This study concerns the small ribosomal subunit protein bS6.

Target sequence: MRHYEIVFMVHPDQSEQVPGMIERYTGAITEANGKIHRLEDWGRRQLAYPIQDLHKAHYVLMNVEAPAETIEELETAFRFNDAVLRNMVMRTKGAITEASPMAKAKDERDSRRGPAGDRSYDEANAEEIAE

Starting antibody, heavy and light variable domains: VH: QVQLQQSDAELVKPGASVKISCKASGYTNDIYDIHWVKQKPEQGLEWIGYIVVGADIIKYNEKFKGKATLTADKSSSTAYMQLNSLTSEDSAVYFCKMGQPNYWGQGTTLTVSS VL: DIVMTQSQKFMSTSLGNRVSVTCKASQNVNIYVAWFQQKPGQSPKTLIYSGSKRASGVPDRFTGSGSGTDFTLTINNVQSEDLAEYFCQQTDYTPFTFGGGTKLEIK

Here is the predicted structure of the unmutated complex.
Amino acid sequence: MRHYEIVFMVHPDQSEQVPGMIERYTGAITEANGKIHRLEDWGRRQLAYPIQDLHKAHYVLMNVEAPAETIEELETAFRFNDAVLRNMVMRTKGAITEASPMAKAKDERDSRRGPAGDRSYDEANAEEIAE
Amino acid sequence: QVQLQQSDAELVKPGASVKISCKASGYTNDIYDIHWVKQKPEQGLEWIGYIVVGADIIKYNEKFKGKATLTADKSSSTAYMQLNSLTSEDSAVYFCKMGQPNYWGQGTTLTVSS
Amino acid sequence: DIVMTQSQKFMSTSLGNRVSVTCKASQNVNIYVAWFQQKPGQSPKTLIYSGSKRASGVPDRFTGSGSGTDFTLTINNVQSEDLAEYFCQQTDYTPFTFGGGTKLEIK
Repeated sequence: MRHYEIVFMVHPDQSEQVPGMIERYTGAITEANGKIHRLEDWGRRQLAYPIQDLHKAHYVLMNVEAPAETIEELETAFRFNDAVLRNMVMRTKGAITEASPMAKAKDERDSRRGPAGDRSYDEANAEEIAE
Repeated sequence: QVQLQQSDAELVKPGASVKISCKASGYTNDIYDIHWVKQKPEQGLEWIGYIVVGADIIKYNEKFKGKATLTADKSSSTAYMQLNSLTSEDSAVYFCKMGQPNYWGQGTTLTVSS
Repeated sequence: DIVMTQSQKFMSTSLGNRVSVTCKASQNVNIYVAWFQQKPGQSPKTLIYSGSKRASGVPDRFTGSGSGTDFTLTINNVQSEDLAEYFCQQTDYTPFTFGGGTKLEIK
């Protein structure tokens, strides 16, 4: 078992496939007796550089402990999935469980959305009554 | 052996809210997804949404946004679904299901009495 | 939303026969279809996921096939305990929609 950090970027028009990708990729790791130590869905993000004339992509971060063979299978799955624009797989020294800077920024943005996901700012969130 | 144990059947009045629980036991992973499924008597199945326990990921079927709220408590390995503003259309059996491995809870029958 | 259609609501067969339950998706869902068995008064049981993978403990007589829009659950050597309703579900695009079900009777 080795530790990996995985980021994959999904075509922005295919965000509805991301939940299914998460289920399948985490399932492959757990079926190989691996573990998921961190899983973050960053949503659609502006790209620093266009890819195939796209200016956004849907990002997912995973920190996993898995056999090298399982990671090779995931890399193959990314390569053969037209919805996956890019992937990065890096070996890490150990488990990473702390929320990334990107996840912390997303949480602050989401907590400012209203009940329909349209919250205006943190002051509005602080005044809303939780159920 | 992995088991998903759901809370007991509920009988509630229209307009009330209910919170159904789904406790995972025999499963040692810290991050896993729990799906919620609705079945009316003698009818098909509807996917409500999923929550990844141990992560900050929730996705709803748009049909159930505002009706259902998914939460989880990682320390107790328990996922929850709250159903709000209940009507007779909400009377159904509700299942939780682990996406991987493929296990189903026993179901929780909700009856909204007129 | 992707519509999953099981055109036969009801099927009848005899012990030992082979039966095929079909499911059609309104758009391409790759291989990402699951099949479930539900007996009266019970929770569903996963038989097949990702088109053709058998869930743990499912007998070899259950096989899944198909890709794209057309999917089939084949039950070989039908047994009396196979009396149940069978559902397909696509797991490619949210919402993960189910077929309407096919009830299998044993003559």

Every structure and every binding effect below is computed by a prediction model, since no one has measured binding; residues are numbered sequentially along each chain.

## Design 1

The edits are heavy Y27D + light Y32F. Heavy Tyr27 (CDR-H1) only grazes target Thr30, while light Tyr32 (CDR-L1) packs against target Arg24. Suppose both edits were present. Would this antibody become a poorer binder of the target?

Prediction: No, a better one, and it becomes the parent sequence. Light Phe32 still covers Arg24, and heavy Asp27 has no lasting contact. Nearby, heavy Asn29 now packs on Thr30 and heavy His35 hydrogen-bonds to Glu23. These gains may explain the result, but neither edit can be credited alone.

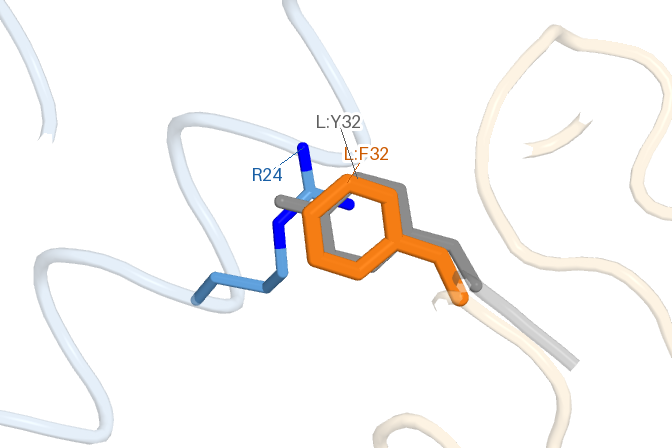
Light Y32F beside target Arg24, with the old side chain gray, the new one orange and target residues blue. Dashes in these pictures mark polar contacts in a single prediction; the description keeps to bonds found in a majority of the models.

## Design 2

Light F32Y + light D92N restores the earlier Tyr32 and removes a negative charge from CDR-L3. Light Phe32 packs on target Arg24; light Asp92 hydrogen-bonds to target Gln17. Describe the binding consequence.

Prediction: None. The parent sequence stays. Light Tyr32 keeps the Arg24 contact, while light Asn92 makes only slight contact with Glu16, Gln17 and Arg24. Light Tyr93 moves its hydrogen bond from Gln14 to Gln17, and heavy His35 loses its bond to Glu23. Gains and losses probably offset.

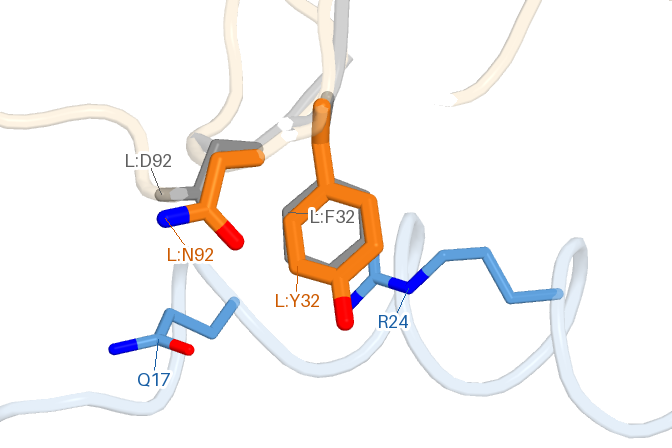
Light D92N and F32Y, drawn with target Gln17 and Arg24.

## Design 3

Two neighbors in CDR-L3 change: light Y93H + light T94R. Light Tyr93 hydrogen-bonds to target Gln14 and packs on Glu16 and Gln17. Light Thr94 hydrogen-bonds to Glu16, backbone to backbone among others, and packs on Pro19. Up, down, or flat: binding after these edits?

Prediction: Down, by a large margin. The parent sequence stays. The model cannot place either new side chain reliably, so its contacts are uncertain. One inference is that long, charged Arg fits poorly where small Thr sat against Pro19.

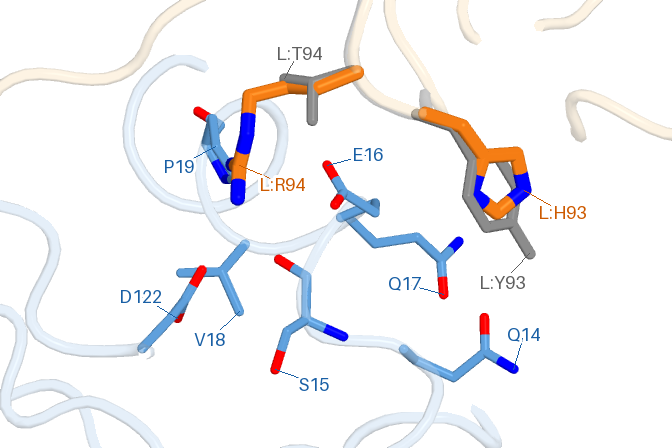
Light T94R and Y93H, laid onto the earlier design's pose, near target Gln14, Glu16, Gln17 and Pro19.

## Design 4

The edits are heavy D30P + light F32Y. Heavy Asp30 (CDR-H1) only grazes target Ile36, and light Phe32 packs on target Arg24. Do these edits improve binding, or are they a liability?

Prediction: They're a liability, and the parent sequence stays. Heavy Pro30 gains packing on Lys35 and light Tyr32 keeps Arg24. However, heavy Asn29 loses its packing on Thr30 and heavy His35 its hydrogen bond to Glu23, which may cost more than Pro30 brings.

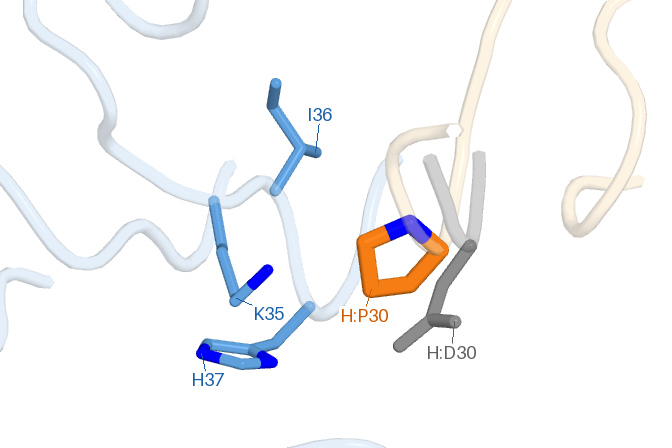
Heavy D30P near target Lys35, Ile36 and His37.

## Design 5

Heavy D30P returns, now with light D92N. As before, heavy Asp30 only grazes target Ile36 and light Asp92 hydrogen-bonds to target Gln17. Following these edits, how does the antibody compare with the parent sequence in its binding to the target?

Prediction: It binds better, and becomes the parent sequence. Heavy Pro30 packs on Lys35 and light Asn92 on Gln17. Heavy Asn29 now hydrogen-bonds to Thr30 and to the backbone of Gly34, and packs on Lys35, though the His35 bond to Glu23 is lost again. Asn29's new polar contacts may be what helps; the pair is not separated.

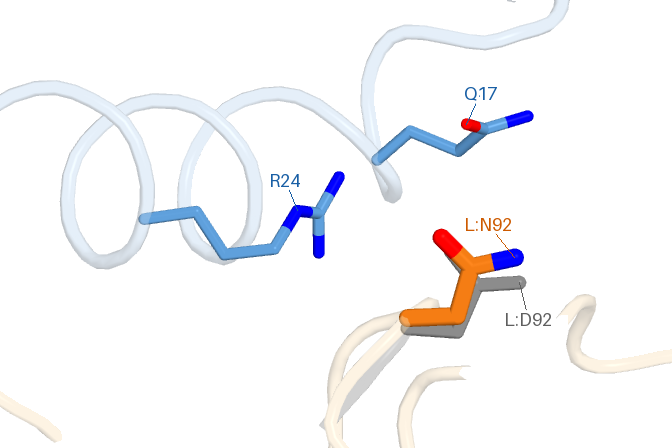
Light D92N near target Gln17 and Arg24.

## Design 6

Heavy I31F + heavy Y50F puts Phe at two central positions. Heavy Ile31 (CDR-H1) packs on target Ile36, Arg38 and Leu39; heavy Tyr50 (CDR-H2) packs on target Pro19. Suppose both were present. Would binding become poorer?

Prediction: Yes, much poorer. The parent sequence stays. Phe31 adds contact with His37, and Phe50 with Glu23, yet heavy Asn29 loses its bond to Thr30, Pro30 its packing on Lys35 and Ala55 its packing on Leu39. Perhaps the larger ring at 31 disturbs its neighbors; more contact is not automatically better.

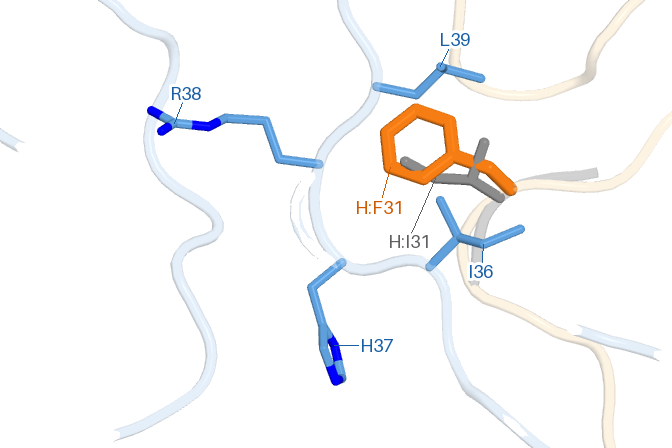
Heavy I31F against target Ile36, His37, Arg38 and Leu39.

## Design 7

The edits are light N92H + light Y93L. Light Asn92 packs on target Gln17; light Tyr93 packs on target Glu16 and Gln17 and hydrogen-bonds to Gln17. Describe the binding consequence.

Prediction: None. The parent sequence stays. His92 and Leu93 keep the packing, though the Tyr93 hydrogen bond disappears, as does a salt bridge between heavy Lys97 and Glu23. Retained packing may be enough here.

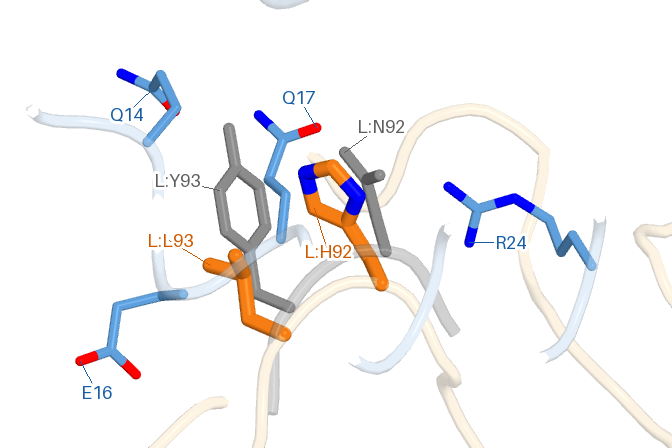
Light Y93L and N92H near target Gln14, Glu16, Gln17 and Arg24.

## Design 8

Heavy Y50G + light F32W removes one aromatic side chain and enlarges another. Heavy Tyr50 packs on target Pro19, light Phe32 on target Arg24. Up, down, or flat?

Prediction: Down, and far down. The parent sequence stays. Neither new residue is positioned reliably. Gly has no side chain with which to cover Pro19, a likely part of the loss, but Trp32 may contribute too.

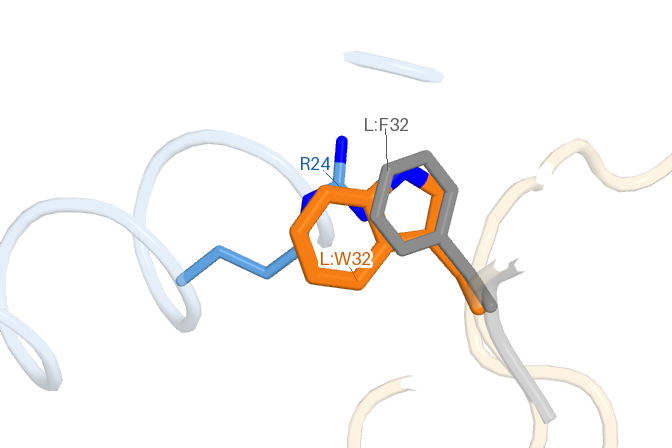
Light F32W, laid onto the earlier design's pose, near target Arg24.

## Design 9

The edits are heavy V52A + light F96Y. Heavy Val52 (CDR-H2) lightly touches target Leu39; light Phe96 (CDR-L3) packs on target Pro19 and Gly20. Do they improve binding, or are they a liability?

Prediction: They're a serious liability. The parent sequence stays. Ala52 has no lasting contact, and Tyr96 trades its packing for a hydrogen bond to Gly20's backbone. Also lost are heavy Asn29's bond to Thr30 and salt bridges from heavy Lys59 to Glu16 and heavy Lys97 to Glu23. Less nonpolar cover is a plausible cause.

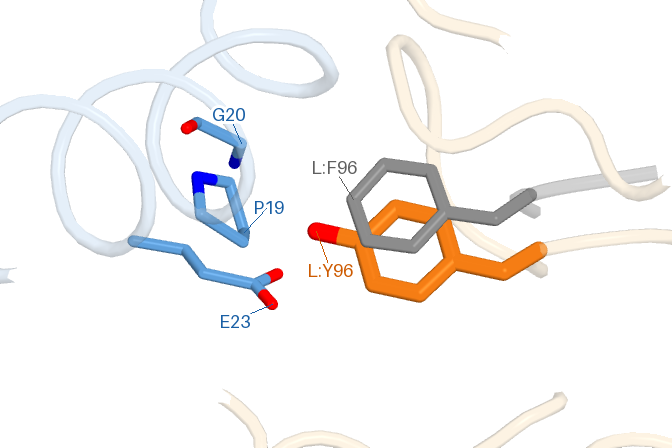
Light F96Y near target Pro19, Gly20 and Glu23.

## Design 10

Light Y49F + light S50D changes a framework residue and its CDR-L2 neighbor. Light Tyr49 hydrogen-bonds to and packs on target Glu31; light Ser50 grazes target Arg24. How does the result compare with the parent sequence?

Prediction: It binds comparably, so the parent sequence stays. Phe49 keeps the packing but loses the hydrogen bond. Asp50 packs on oppositely charged Arg24, which may compensate, and heavy His35 gains a bond to Glu23.

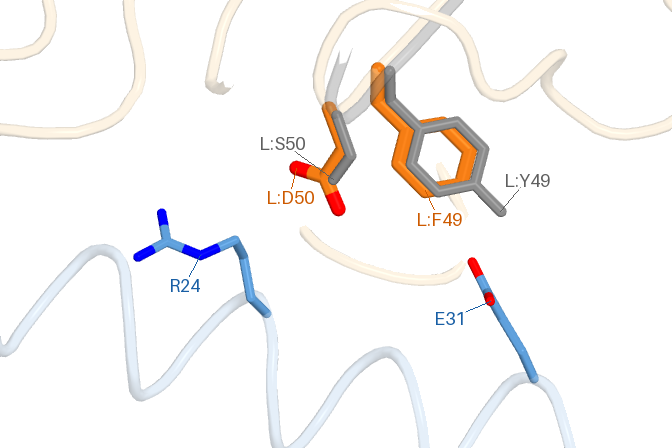
Light Y49F and S50D near target Arg24 and Glu31.

## Design 11

The edits are heavy N29Y + light F32Y. Heavy Asn29 (CDR-H1) hydrogen-bonds to target Thr30 and to the backbone of Gly34 and Ile36, and packs on Lys35 and Ile36. Light Phe32 packs on target Arg24. Suppose both were present. Would binding become poorer?

Prediction: Yes, poorer. The parent sequence stays. Tyr29 packs only on Thr30, while Tyr32 holds Arg24. Losing Asn29's polar contacts is the likely cost.

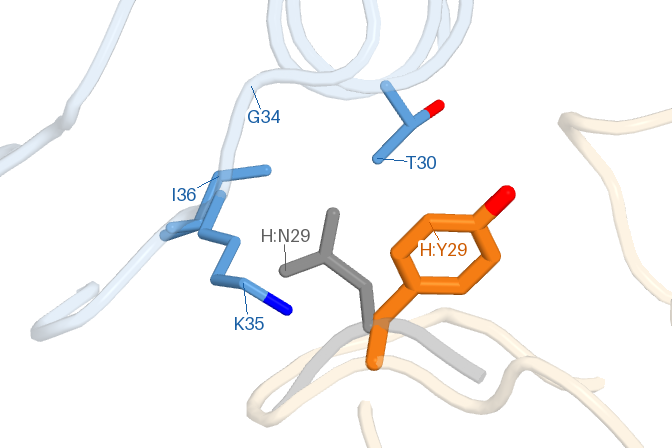
Heavy N29Y near target Thr30, Gly34, Lys35 and Ile36.

## Design 12

Heavy G99L joins light F32Y. Heavy Gly99 (CDR-H3) grazes target Glu23, and light Phe32 packs on target Arg24. Describe the binding consequence.

Prediction: Decline. The parent sequence stays. Leu99 packs on Glu23 and Tyr32 on Arg24, but heavy Asn29's bond to Thr30 and heavy Lys97's salt bridge with Glu23 are gone. A bulky side chain may crowd a spot where Gly had none.

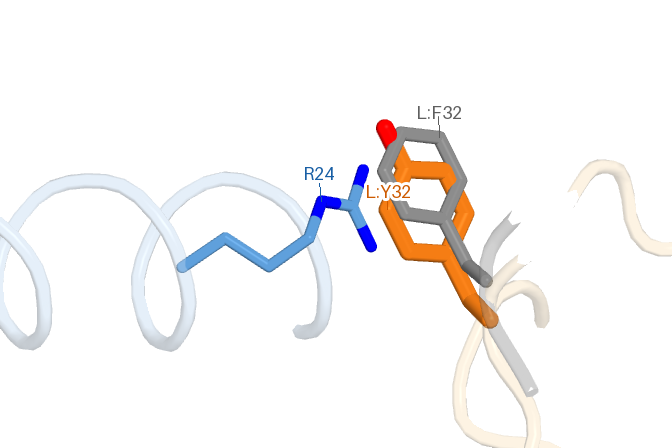
Light F32Y near target Arg24.

## Design 13

The edits are heavy N29F + light F32H. Heavy Asn29 holds target Thr30, Gly34, Lys35 and Ile36 as described above; light Phe32 packs on target Arg24. Up, down, or flat?

Prediction: Down. The parent sequence stays. Phe29 packs only on Thr30. His32 packs on and hydrogen-bonds to Arg24, heavy Tyr50 bonds to Pro19's backbone, and heavy Asp56 forms a salt bridge with Arg119. These gains apparently don't repay the loss of Asn29's polar contacts.

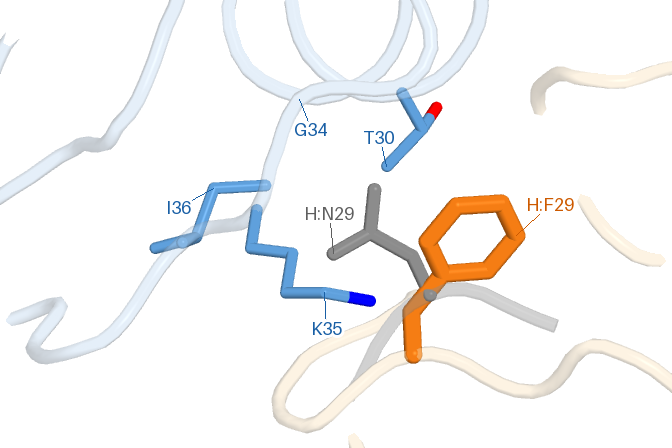
Heavy N29F near target Thr30, Gly34, Lys35 and Ile36.

## Design 14

Heavy P101R + light F96Y is next. Heavy Pro101 (CDR-H3) grazes target Thr30; light Phe96 packs on target Pro19 and Gly20. Do these edits improve binding, or are they a liability?

Prediction: They're a liability, and the parent sequence stays. Arg101 packs on Thr30, while Tyr96 again swaps packing for a bond to Gly20's backbone. Heavy Asp56 now lies near Asp110, a like charge, and the Lys97 salt bridge with Glu23 is lost. Reduced packing at 96 may contribute.

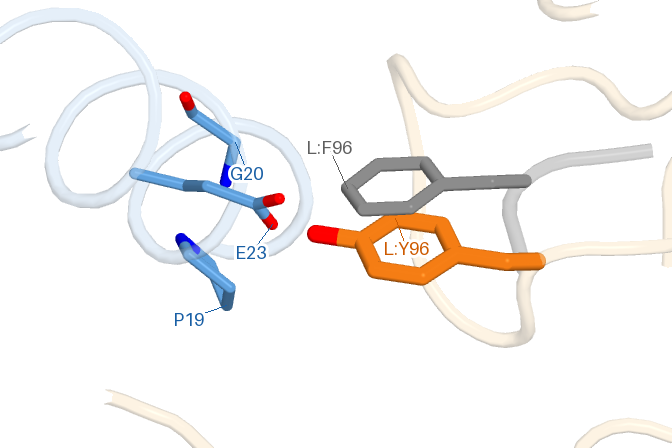
Light F96Y near target Pro19, Gly20 and Glu23.

## Design 15

The edits are heavy T28K + heavy Q100V. Heavy Thr28 (CDR-H1) grazes target Lys35; heavy Gln100 (CDR-H3) packs on target Gly27. How does the result compare with the parent sequence?

Prediction: It binds comparably, so the parent sequence stays. Lys28 still only grazes Lys35, and Val100 packs on Gly27 and Glu31. Heavy His35 gains a bond to Glu23, but heavy Lys97's salt bridge there and light Thr91's backbone bond to Arg24 disappear. The changes seem to balance.

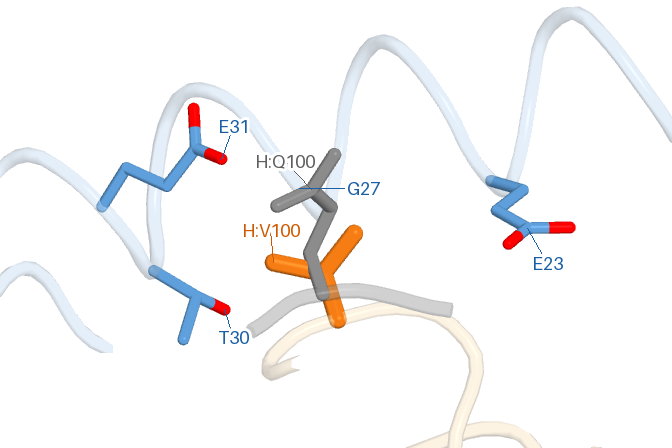
Heavy Q100V near target Glu23, Gly27, Thr30 and Glu31.

## Design 16

Heavy D33I + heavy K97L removes two opposite charges. Heavy Asp33 (CDR-H1) sits near target Glu23, a like charge; heavy Lys97 (CDR-H3) forms a salt bridge with that same Glu23. Suppose both were present. Would binding become poorer?

Prediction: No, better, and this design becomes the parent sequence. Ile33 packs on Ile22 and Glu23, while Leu97 has no lasting contact. Heavy His35 bonds to and packs on Glu23, and heavy Ile31 reaches His37. Relief from the Asp33 repulsion may outweigh the lost salt bridge.

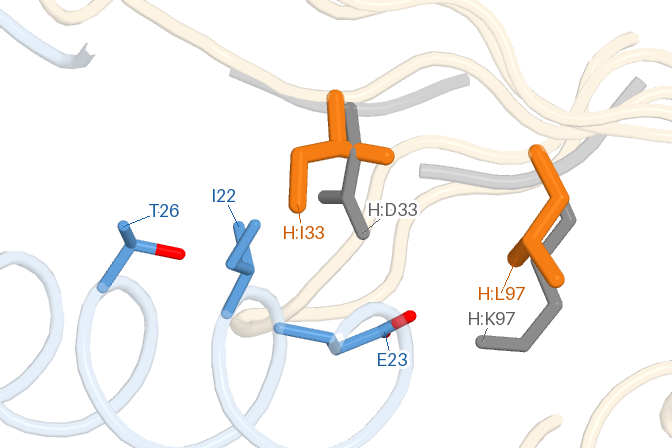
Heavy D33I and K97L near target Ile22, Glu23 and Thr26.

## Design 17

The edits are heavy P101Q + light F32Y. Heavy Pro101 now packs on target Thr30, and light Phe32 on target Arg24. Describe the binding consequence.

Prediction: None. The parent sequence stays. Both replacements keep those contacts, and only heavy His35's packing on Glu23 is lost.

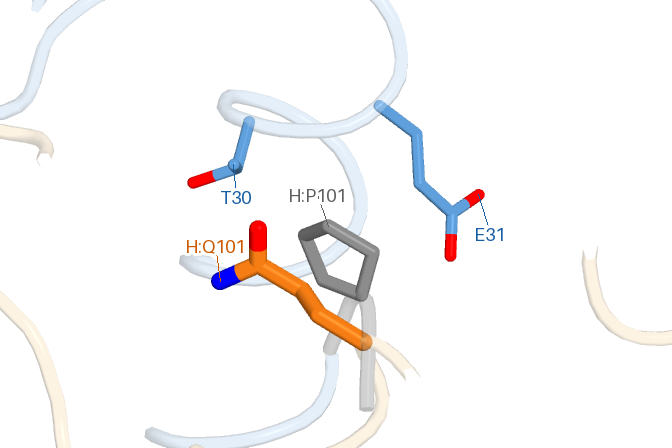
Heavy P101Q near target Thr30 and Glu31.

## The best design

The best design is the parent sequence set by heavy D33I + heavy K97L, predicted to bind far better than the start.

Final antibody, heavy and light variable domains: VH: QVQLQQSDAELVKPGASVKISCKASGDTNPIYIIHWVKQKPEQGLEWIGYIVVGADIIKYNEKFKGKATLTADKSSSTAYMQLNSLTSEDSAVYFCLMGQPNYWGQGTTLTVSS VL: DIVMTQSQKFMSTSLGNRVSVTCKASQNVNIFVAWFQQKPGQSPKTLIYSGSKRASGVPDRFTGSGSGTDFTLTINNVQSEDLAEYFCQQTNYTPFTFGGGTKLEIK

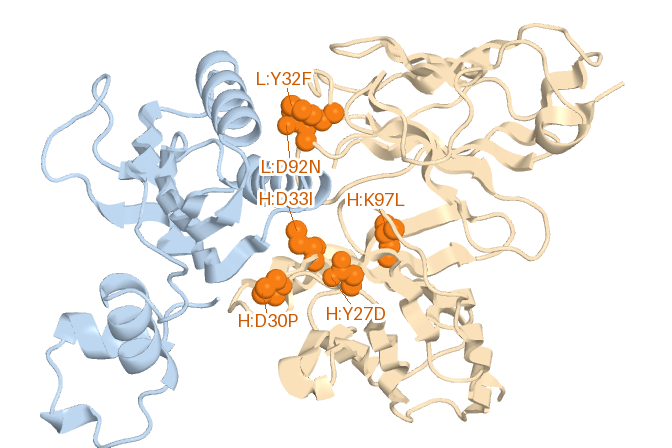
The whole final complex, with the target pale blue, the binder pale orange and the side chains changed from the start as orange spheres.

## What this target wants from a binder

The predictions favor a nonpolar heavy-chain patch: Ile31, Val52, Ala55 and Ile57 around target Leu39, with Ile33 over Ile22 and Glu23. Moderate size seems to suit it, since designs with Phe31 or Ala52 fall sharply, though each carried a second edit.

Heavy Asn29 is best kept small and polar; both aromatic replacements came with declines. Around target Pro19, the predictions favor Tyr at heavy 50 and Phe at light 96. Light 32 favors an aromatic ring over Arg24, but Phe against Tyr is unsettled, and Trp appeared only in a failing pair.

Light 92 and 93 and heavy 100 tolerate some change, as does heavy 101 with Gln but perhaps not Arg. Light Thr94 is safer left alone. Avoid acids facing Glu23, and don't count on the Lys97 salt bridge: the best design does without it. Heavy Asp56 still sits near target Asp107, a like charge that no design here tests.